The target was an alpha/beta hydrolase from a Chloroflexota bacterium.

Target sequence: MLTDTSEITLVTEAKVAAKHWTPASENGAPRNAPLLLVSDESENSQWSRFADDASGSGDVYAVWDVSPYTLVQTIWAIGEPASVVAHGKNAGDIALLAAKMAKGAVRALALVDYGLDEGDSPPFDNTICPLVLIRGRQSEIADHQQVVSARSALGAKCKLVELENCGNRAAEACPQDFAATVDWFLRAESD

Starting minibinder sequence: NITEEDKEKDEKAVKEFINLLKKIKENGANIKLGLQLKKKFSQIKNPELKEEVKEELEDVLESLL

Here is the predicted structure of the unmutated complex.
Amino acid sequence: MLTDTSEITLVTEAKVAAKHWTPASENGAPRNAPLLLVSDESENSQWSRFADDASGSGDVYAVWDVSPYTLVQTIWAIGEPASVVAHGKNAGDIALLAAKMAKGAVRALALVDYGLDEGDSPPFDNTICPLVLIRGRQSEIADHQQVVSARSALGAKCKLVELENCGNRAAEACPQDFAATVDWFLRAESD
Amino acid sequence: NITEEDKEKDEKAVKEFINLLKKIKENGANIKLGLQLKKKFSQIKNPELKEEVKEELEDVLESLL
Repeated sequence: MLTDTSEITLVTEAKVAAKHWTPASENGAPRNAPLLLVSDESENSQWSRFADDASGSGDVYAVWDVSPYTLVQTIWAIGEPASVVAHGKNAGDIALLAAKMAKGAVRALALVDYGLDEGDSPPFDNTICPLVLIRGRQSEIADHQQVVSARSALGAKCKLVELENCGNRAAEACPQDFAATVDWFLRAESD
Repeated sequence: NITEEDKEKDEKAVKEFINLLKKIKENGANIKLGLQLKKKFSQIKNPELKEEVKEELEDVLESLL
């Protein structure tokens, strides 16, 4: 798999810095939808091991300096609907807003370490795409109660997956279990 | 500098951009329409008009919430 630092040029001619893992195209079989990884940290390496594996089946992009508006335009620039994985509360809110703004652009959304304190709400009380909440069981970013609160607020059909022996950055800490979870989720939502 | 012919081309490109935004508002996030927005945006030379249509894009996206 080949990883390149790249820029994605938006409708407005602004540029978004990204990392891009390109799949090895071996046959004419359809590839998986693009996978878009969103986090707050610049040059975020938490995704590298997960993205190396995931890119065997399709393009993977990681972005870190986006708003809901630029995330929508990023998906438009990619040129097809994308599955999104967002790490943390801020990136999760950005992804939820983008999914609402551009229905059909986000095929499915995995929210990692997305928790709500008591009395808080997500940007929406309903989902417009399939959702899964993922946390490492030892995450200090979003504890069990915060993520249960988030699941309750996002809807009873939103699944919650907790990974054993994983801390704050499950894609980095437990890349195999995390990849299996995301793959299971995306295959279940492909129809 | 901007000529009268450039002003007419800008007005046409802005009108077409706004028409694409209307289609997005009516039909949802069609990625093909997003790429067409990019093409029309690049045809606008006046930077103030570029900023105005950028704001319209953001307004349309927000209206889908």

All structures and binding outcomes described here came from computation, not from experiment.

The first design combined L37E and L61I. Leu37, in the binder's second helix, lay against the target's Val11 and Trp76, and Leu61, in the third, against the target's Tyr69 and Trp76. Against the starting sequence, the variant lost heavily on predicted affinity. No reliable pose emerged, so its contacts could not be read. A carboxylate beside nonpolar side chains was a plausible cost, but the effects of the two mutations were not separated.

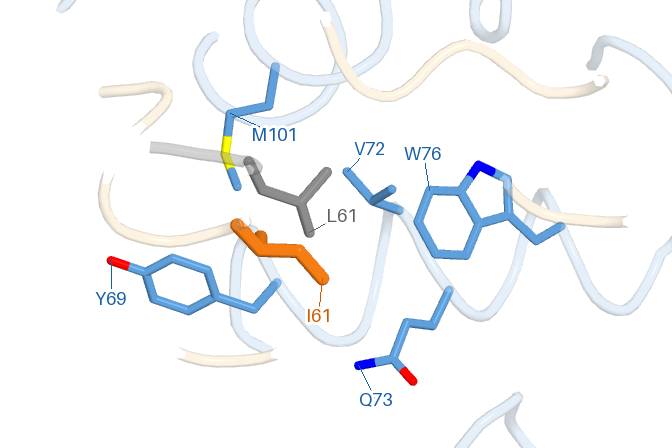
Binder mutation L61I, with the old side chain gray, the new one orange, and target residues including Tyr69, Trp76 and Met101 blue. Dashes in these pictures mark polar contacts in a single prediction; only those that persist from model to model count as bonds in the text.

The second design paired L35V with L61Y. Binder Leu35, in the second helix, only grazed the target's Trp76, while Leu61 rested on that residue and Tyr69. In the presence of both mutations, predicted binding appeared diminished. Val35 remained peripheral, whereas Tyr61 kept both partners and added the target's Val72, Gln73 and Met101. The wider contact did not explain the loss, although the ring may have fitted less comfortably, or valine may have suited the helix poorly.

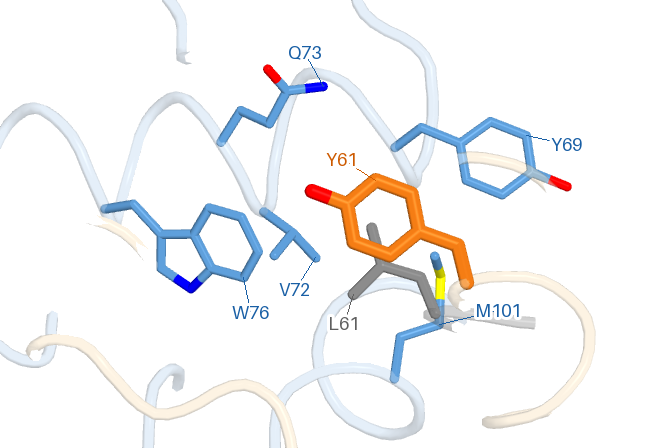
Binder mutation L61Y among target residues Tyr69, Val72, Gln73, Trp76 and Met101.

L61A alone shortened the same binder leucine, next to the target's Tyr69 and Trp76. The computed change in binding, still relative to the starting sequence, was a decrease. Ala61 retained Tyr69 but lost Trp76, and binder Leu57 slipped off the target's Val11. A methyl group was probably too small to cover the tryptophan as leucine had.

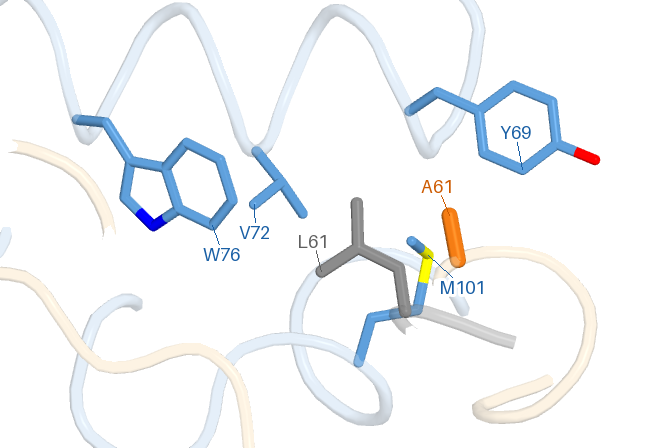
Binder mutation L61A with target residues Tyr69, Val72, Trp76 and Met101.

K38Y replaced a lysine in the binder's second helix that hydrogen-bonded to the backbone of target Thr9 and leaned on Val11. With this mutation, the modelled hold on the target loosened. Tyr38 nevertheless bonded to the backbones of both Thr9 and Val11, and touched the target's Leu10, Val11, Trp76 and Ala77. These richer contacts left the outcome unexplained; the lysine's charge or flexibility may have mattered.

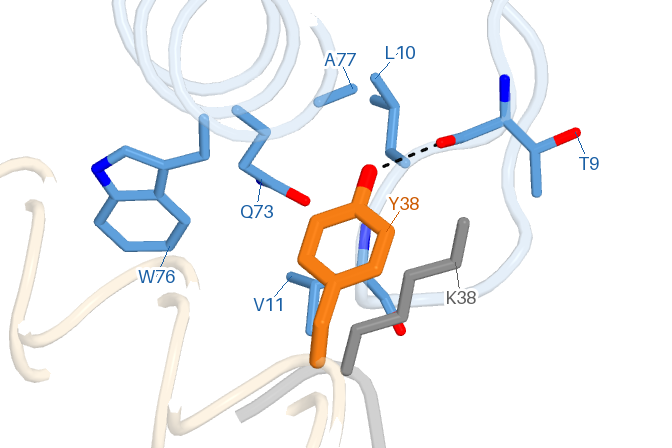
Binder mutation K38Y near target residues Thr9, Leu10, Val11, Trp76 and Ala77.

K50L and L64K both altered the binder's third helix, where Lys50 formed a salt bridge with target Glu13 and Leu64 sat against target Met101. Compared with the starting sequence, the variant was predicted to bind more weakly. Leu50 found no lasting partner, while Lys64 still reached Met101. The broken salt bridge was the likelier cause, although a new charge beside methionine could have contributed.

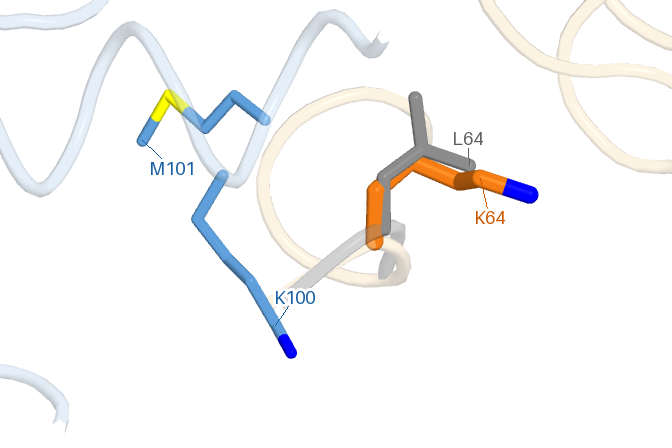
Binder mutation L64K beside target residues Lys100 and Met101.

L57N put a small amide in place of a third-helix binder leucine that bridged the target's Val11 and Trp76. Owing to this mutation, the modelled complex weakened. Asn57 gave up both contacts and hydrogen-bonded to target Tyr69 instead. The polar bond apparently did not repay the loss of hydrophobic packing.

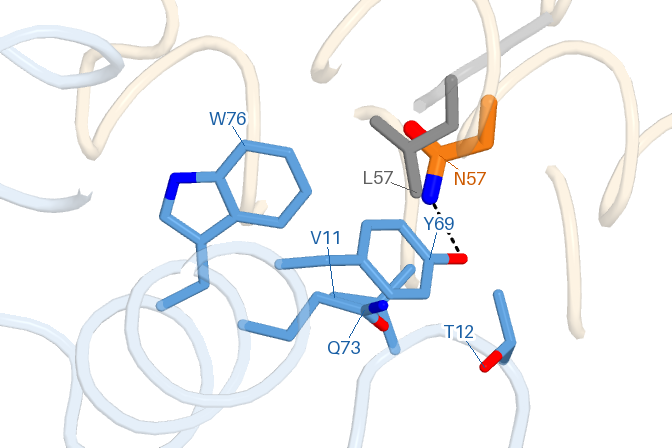
Binder mutation L57N with target residues including Val11, Tyr69 and Trp76.

I24F enlarged a residue in the binder's first helix that only brushed target Trp76. Against the best design so far, still the starting sequence, the variant lost on predicted affinity. Phe24 did settle against Trp76, so the contacts offered no explanation. The larger ring may have disturbed the packing of the binder's own helices.

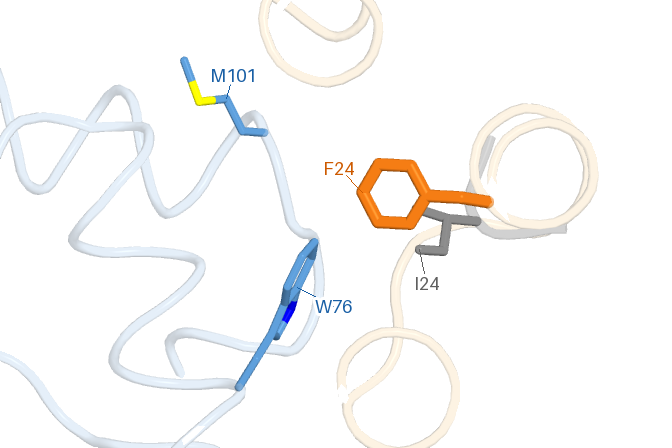
Binder mutation I24F near target residues Trp76 and Met101.

The next design joined L35F to L57N, changing both the binder leucine at the edge of target Trp76 and the one spanning Val11 and Trp76. In their presence, predicted binding appeared greatly diminished, and the binder could not be placed with confidence. Because L57N alone had cost less, the bulky Phe35 seemed to add to the damage, at least in this combination.

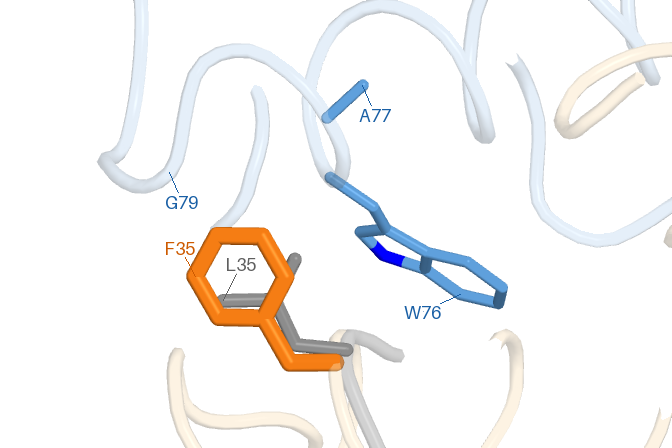
Binder mutation L35F, overlaid on the earlier design's pose, with target residues Trp76, Ala77 and Gly79.

A29Q was then combined with L61Y. Binder Ala29, in the loop between the first two helices, touched target Ala102 and shared a backbone hydrogen bond with target Lys103; binder Leu61 lay on Tyr69 and Trp76. The computed change in binding was a large decrease, and no dependable pose remained. Tyr61 had already featured in a milder loss, which suggested, without proving, that glutamine crowded a loop lying close to the target.

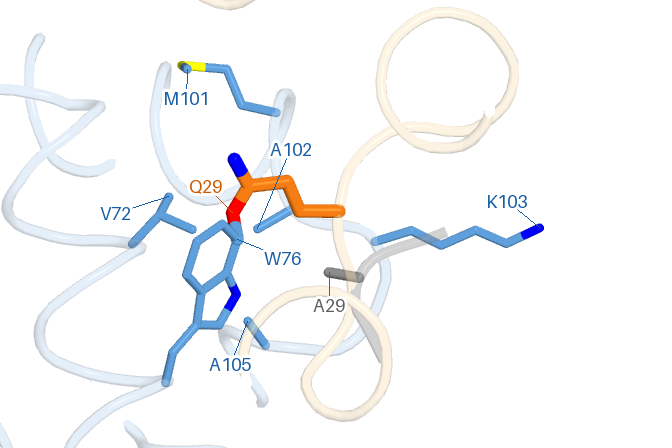
Binder mutation A29Q with target residues including Trp76, Met101, Ala102 and Lys103.

I31L and F41H changed the binder's second helix. Ile31 nestled among the target's Trp76, Gly79, Glu80 and Pro81, and Phe41 covered its Val11, Thr12 and Glu13. With both mutations, the predicted hold was essentially unchanged, and the starting sequence was retained. Leu31 kept the same partners, while His41 lost Thr12 but gained a hydrogen bond to the Val11 backbone. Each replacement probably resembled its predecessor enough to fill its place, although opposing effects could have cancelled.

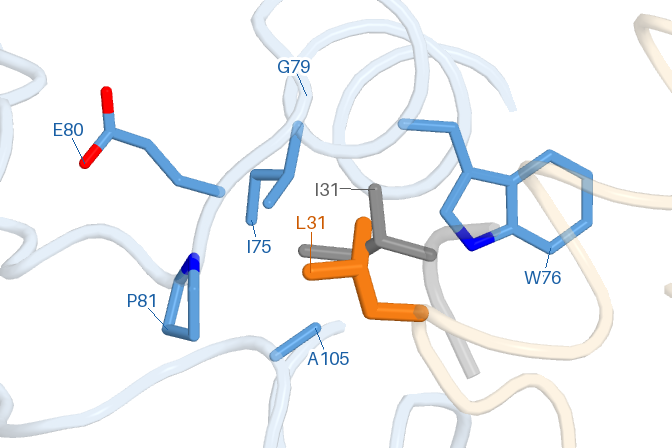
Binder mutation I31L among target residues including Trp76, Gly79, Glu80 and Pro81.

N30T changed a binder loop asparagine that had no persistent contact with the target. Compared with the best design so far, the variant was predicted to bind far more tightly, and it was carried forward. The backbones of binder Thr30 and Ala29 both hydrogen-bonded to target Trp76. Binder Ile31 also reached target Ile75, while Leu57 lost Val11. The Ala29 bond and Ile75 contact had appeared in lower-ranked designs too, making the Thr30 bond the distinctive gain. Threonine, branched close to the backbone, may have steadied the loop in a shape suited to that bond.

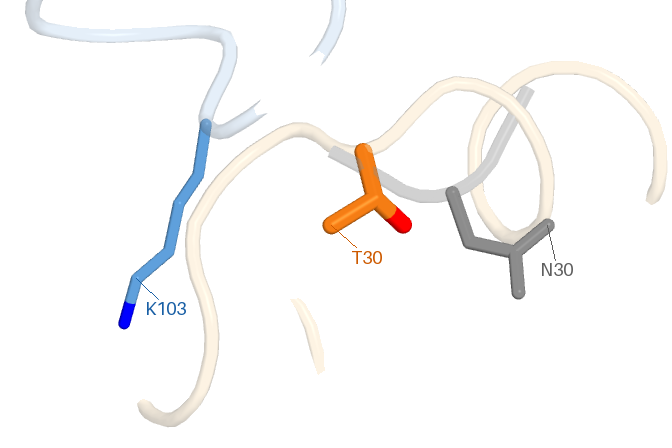
Binder mutation N30T near target residue Lys103.

L35K and L37A were made on this new background, in which binder Leu35 skimmed the target's Trp76 and Gly79, and Leu37 rested on Trp76. Owing to the pair, the modelled complex strengthened, and both mutations were kept. Lys35 lay along Gly79 and hydrogen-bonded to its backbone, whereas Ala37 scarcely reached Val11 or Trp76. Lysine plausibly suited the exposed backbone just beyond the target's helix, although neither mutation was tested alone. A large side chain at position 37 was evidently dispensable here.

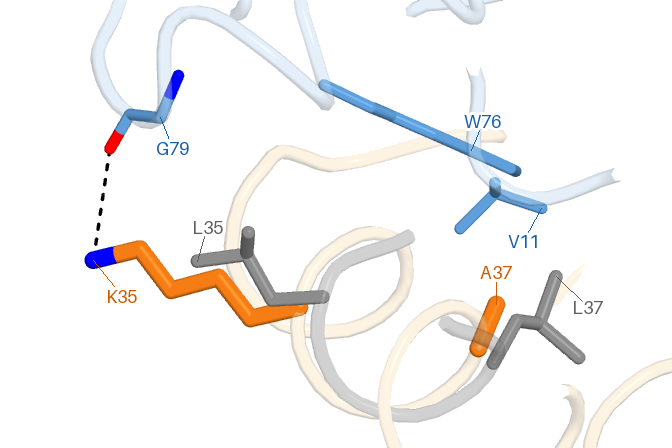
Binder mutations L37A and L35K with target residues Val11, Trp76 and Gly79.

E58Y replaced a glutamate in the binder's third helix that made only glancing contact with target Tyr69. Against the best design so far, the variant roughly tied on predicted affinity and was not adopted. Tyr58 pressed against Tyr69 and hydrogen-bonded to target Gln73, but these additions apparently brought no net benefit.

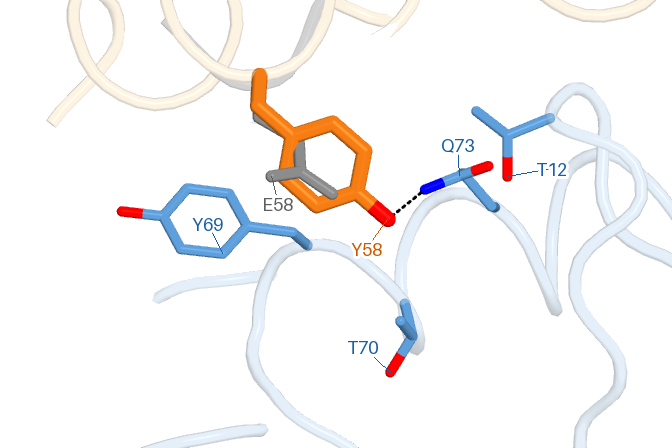
Binder mutation E58Y near target residues Thr12, Tyr69, Thr70 and Gln73.

E58Y was then paired with A29G. Binder Glu58 again only grazed Tyr69, while Ala29 by now touched the target's Trp76 and Ala102 and bonded through its backbone to Trp76 and Met101. In the presence of both mutations, predicted binding appeared enhanced, and both were carried forward. Gly29 lost the packing but kept the hydrogen bonds, and Tyr58 lay on target Thr12. Binder Phe17 regained target Val11, and Ile31 regained Trp76 and Gly79. Since E58Y alone had tied, glycine probably made the difference, alone or together with the tyrosine, perhaps by letting the loop seat more closely.

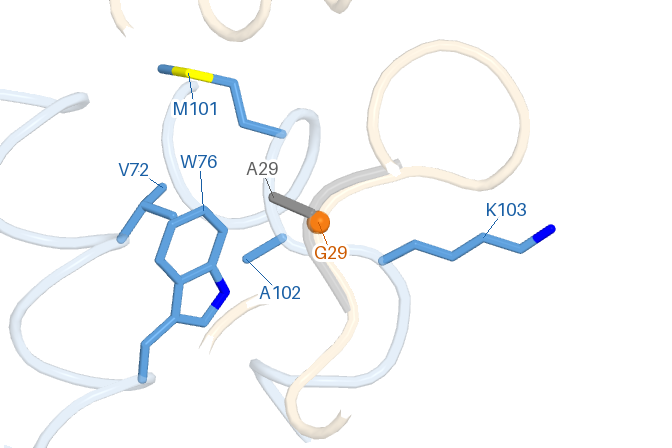
Binder mutation A29G with target residues including Trp76, Met101 and Ala102.

F17L and K54R altered binder Phe17, in the first helix against target Val11, and binder Lys54, in the third against target Thr12. The computed change in binding was a large decrease, and neither mutation was kept. Leu17 had no stable target contact, while Arg54 stayed on Thr12 and added a hydrogen bond to its backbone. Losing the aromatic ring's reach seemed the likelier cause, though arginine could not be cleared.

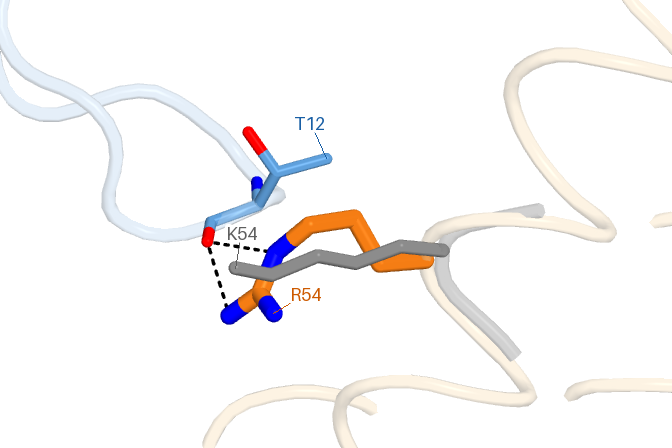
Binder mutation K54R beside target residue Thr12.

The best design overall therefore carried A29G, N30T, L35K, L37A and E58Y. It was predicted to bind far better than the starting sequence, and its interface was modelled with confidence.

Final minibinder sequence: NITEEDKEKDEKAVKEFINLLKKIKENGGTIKLGKQAKKKFSQIKNPELKEEVKEELYDVLESLL

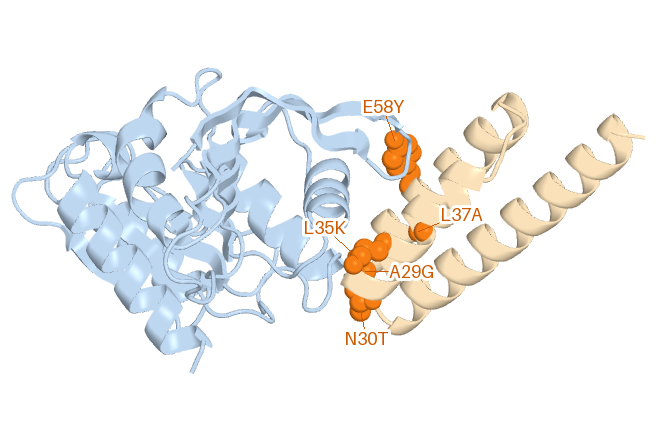
The whole final complex, with the target pale blue, the binder pale orange, and side chains that differ from the start as orange spheres.

Taken together, the predictions favored a binder that surrounded the target's Trp76 with aliphatic side chains, at Ile24, Ile31, Leu57 and Leu61, and offered it backbone hydrogen bonds from a Gly29–Thr30 loop. Threonine at position 30 gave the largest predicted gain. Along the target's Val11 to Glu13 stretch, the favored design kept aromatic rings at binder positions 17 and 41, while its Leu64 and Leu65 covered the patch around target Met101. Lysines suited the polar margins, with binder Lys35 at target Gly79, Lys38 at the Thr9 backbone and Lys50 opposite Glu13. Alanine at binder position 37 and tyrosine at 58 were accommodated, as was leucine at 31 together with histidine at 41.

The predictions disfavored shrinking binder Leu61, making Leu57 polar, and placing aromatic rings at positions 24 or 38. With less certainty, because the mutations came in pairs, they also argued against bulky residues at 29 and 61, phenylalanine at 35, an acid at 37, and the removal of Phe17 or Lys50. Extra contacts alone were a poor guide: the predicted gains came in designs that adjusted the loop and its surroundings while preserving most of the hydrophobic core of the interface.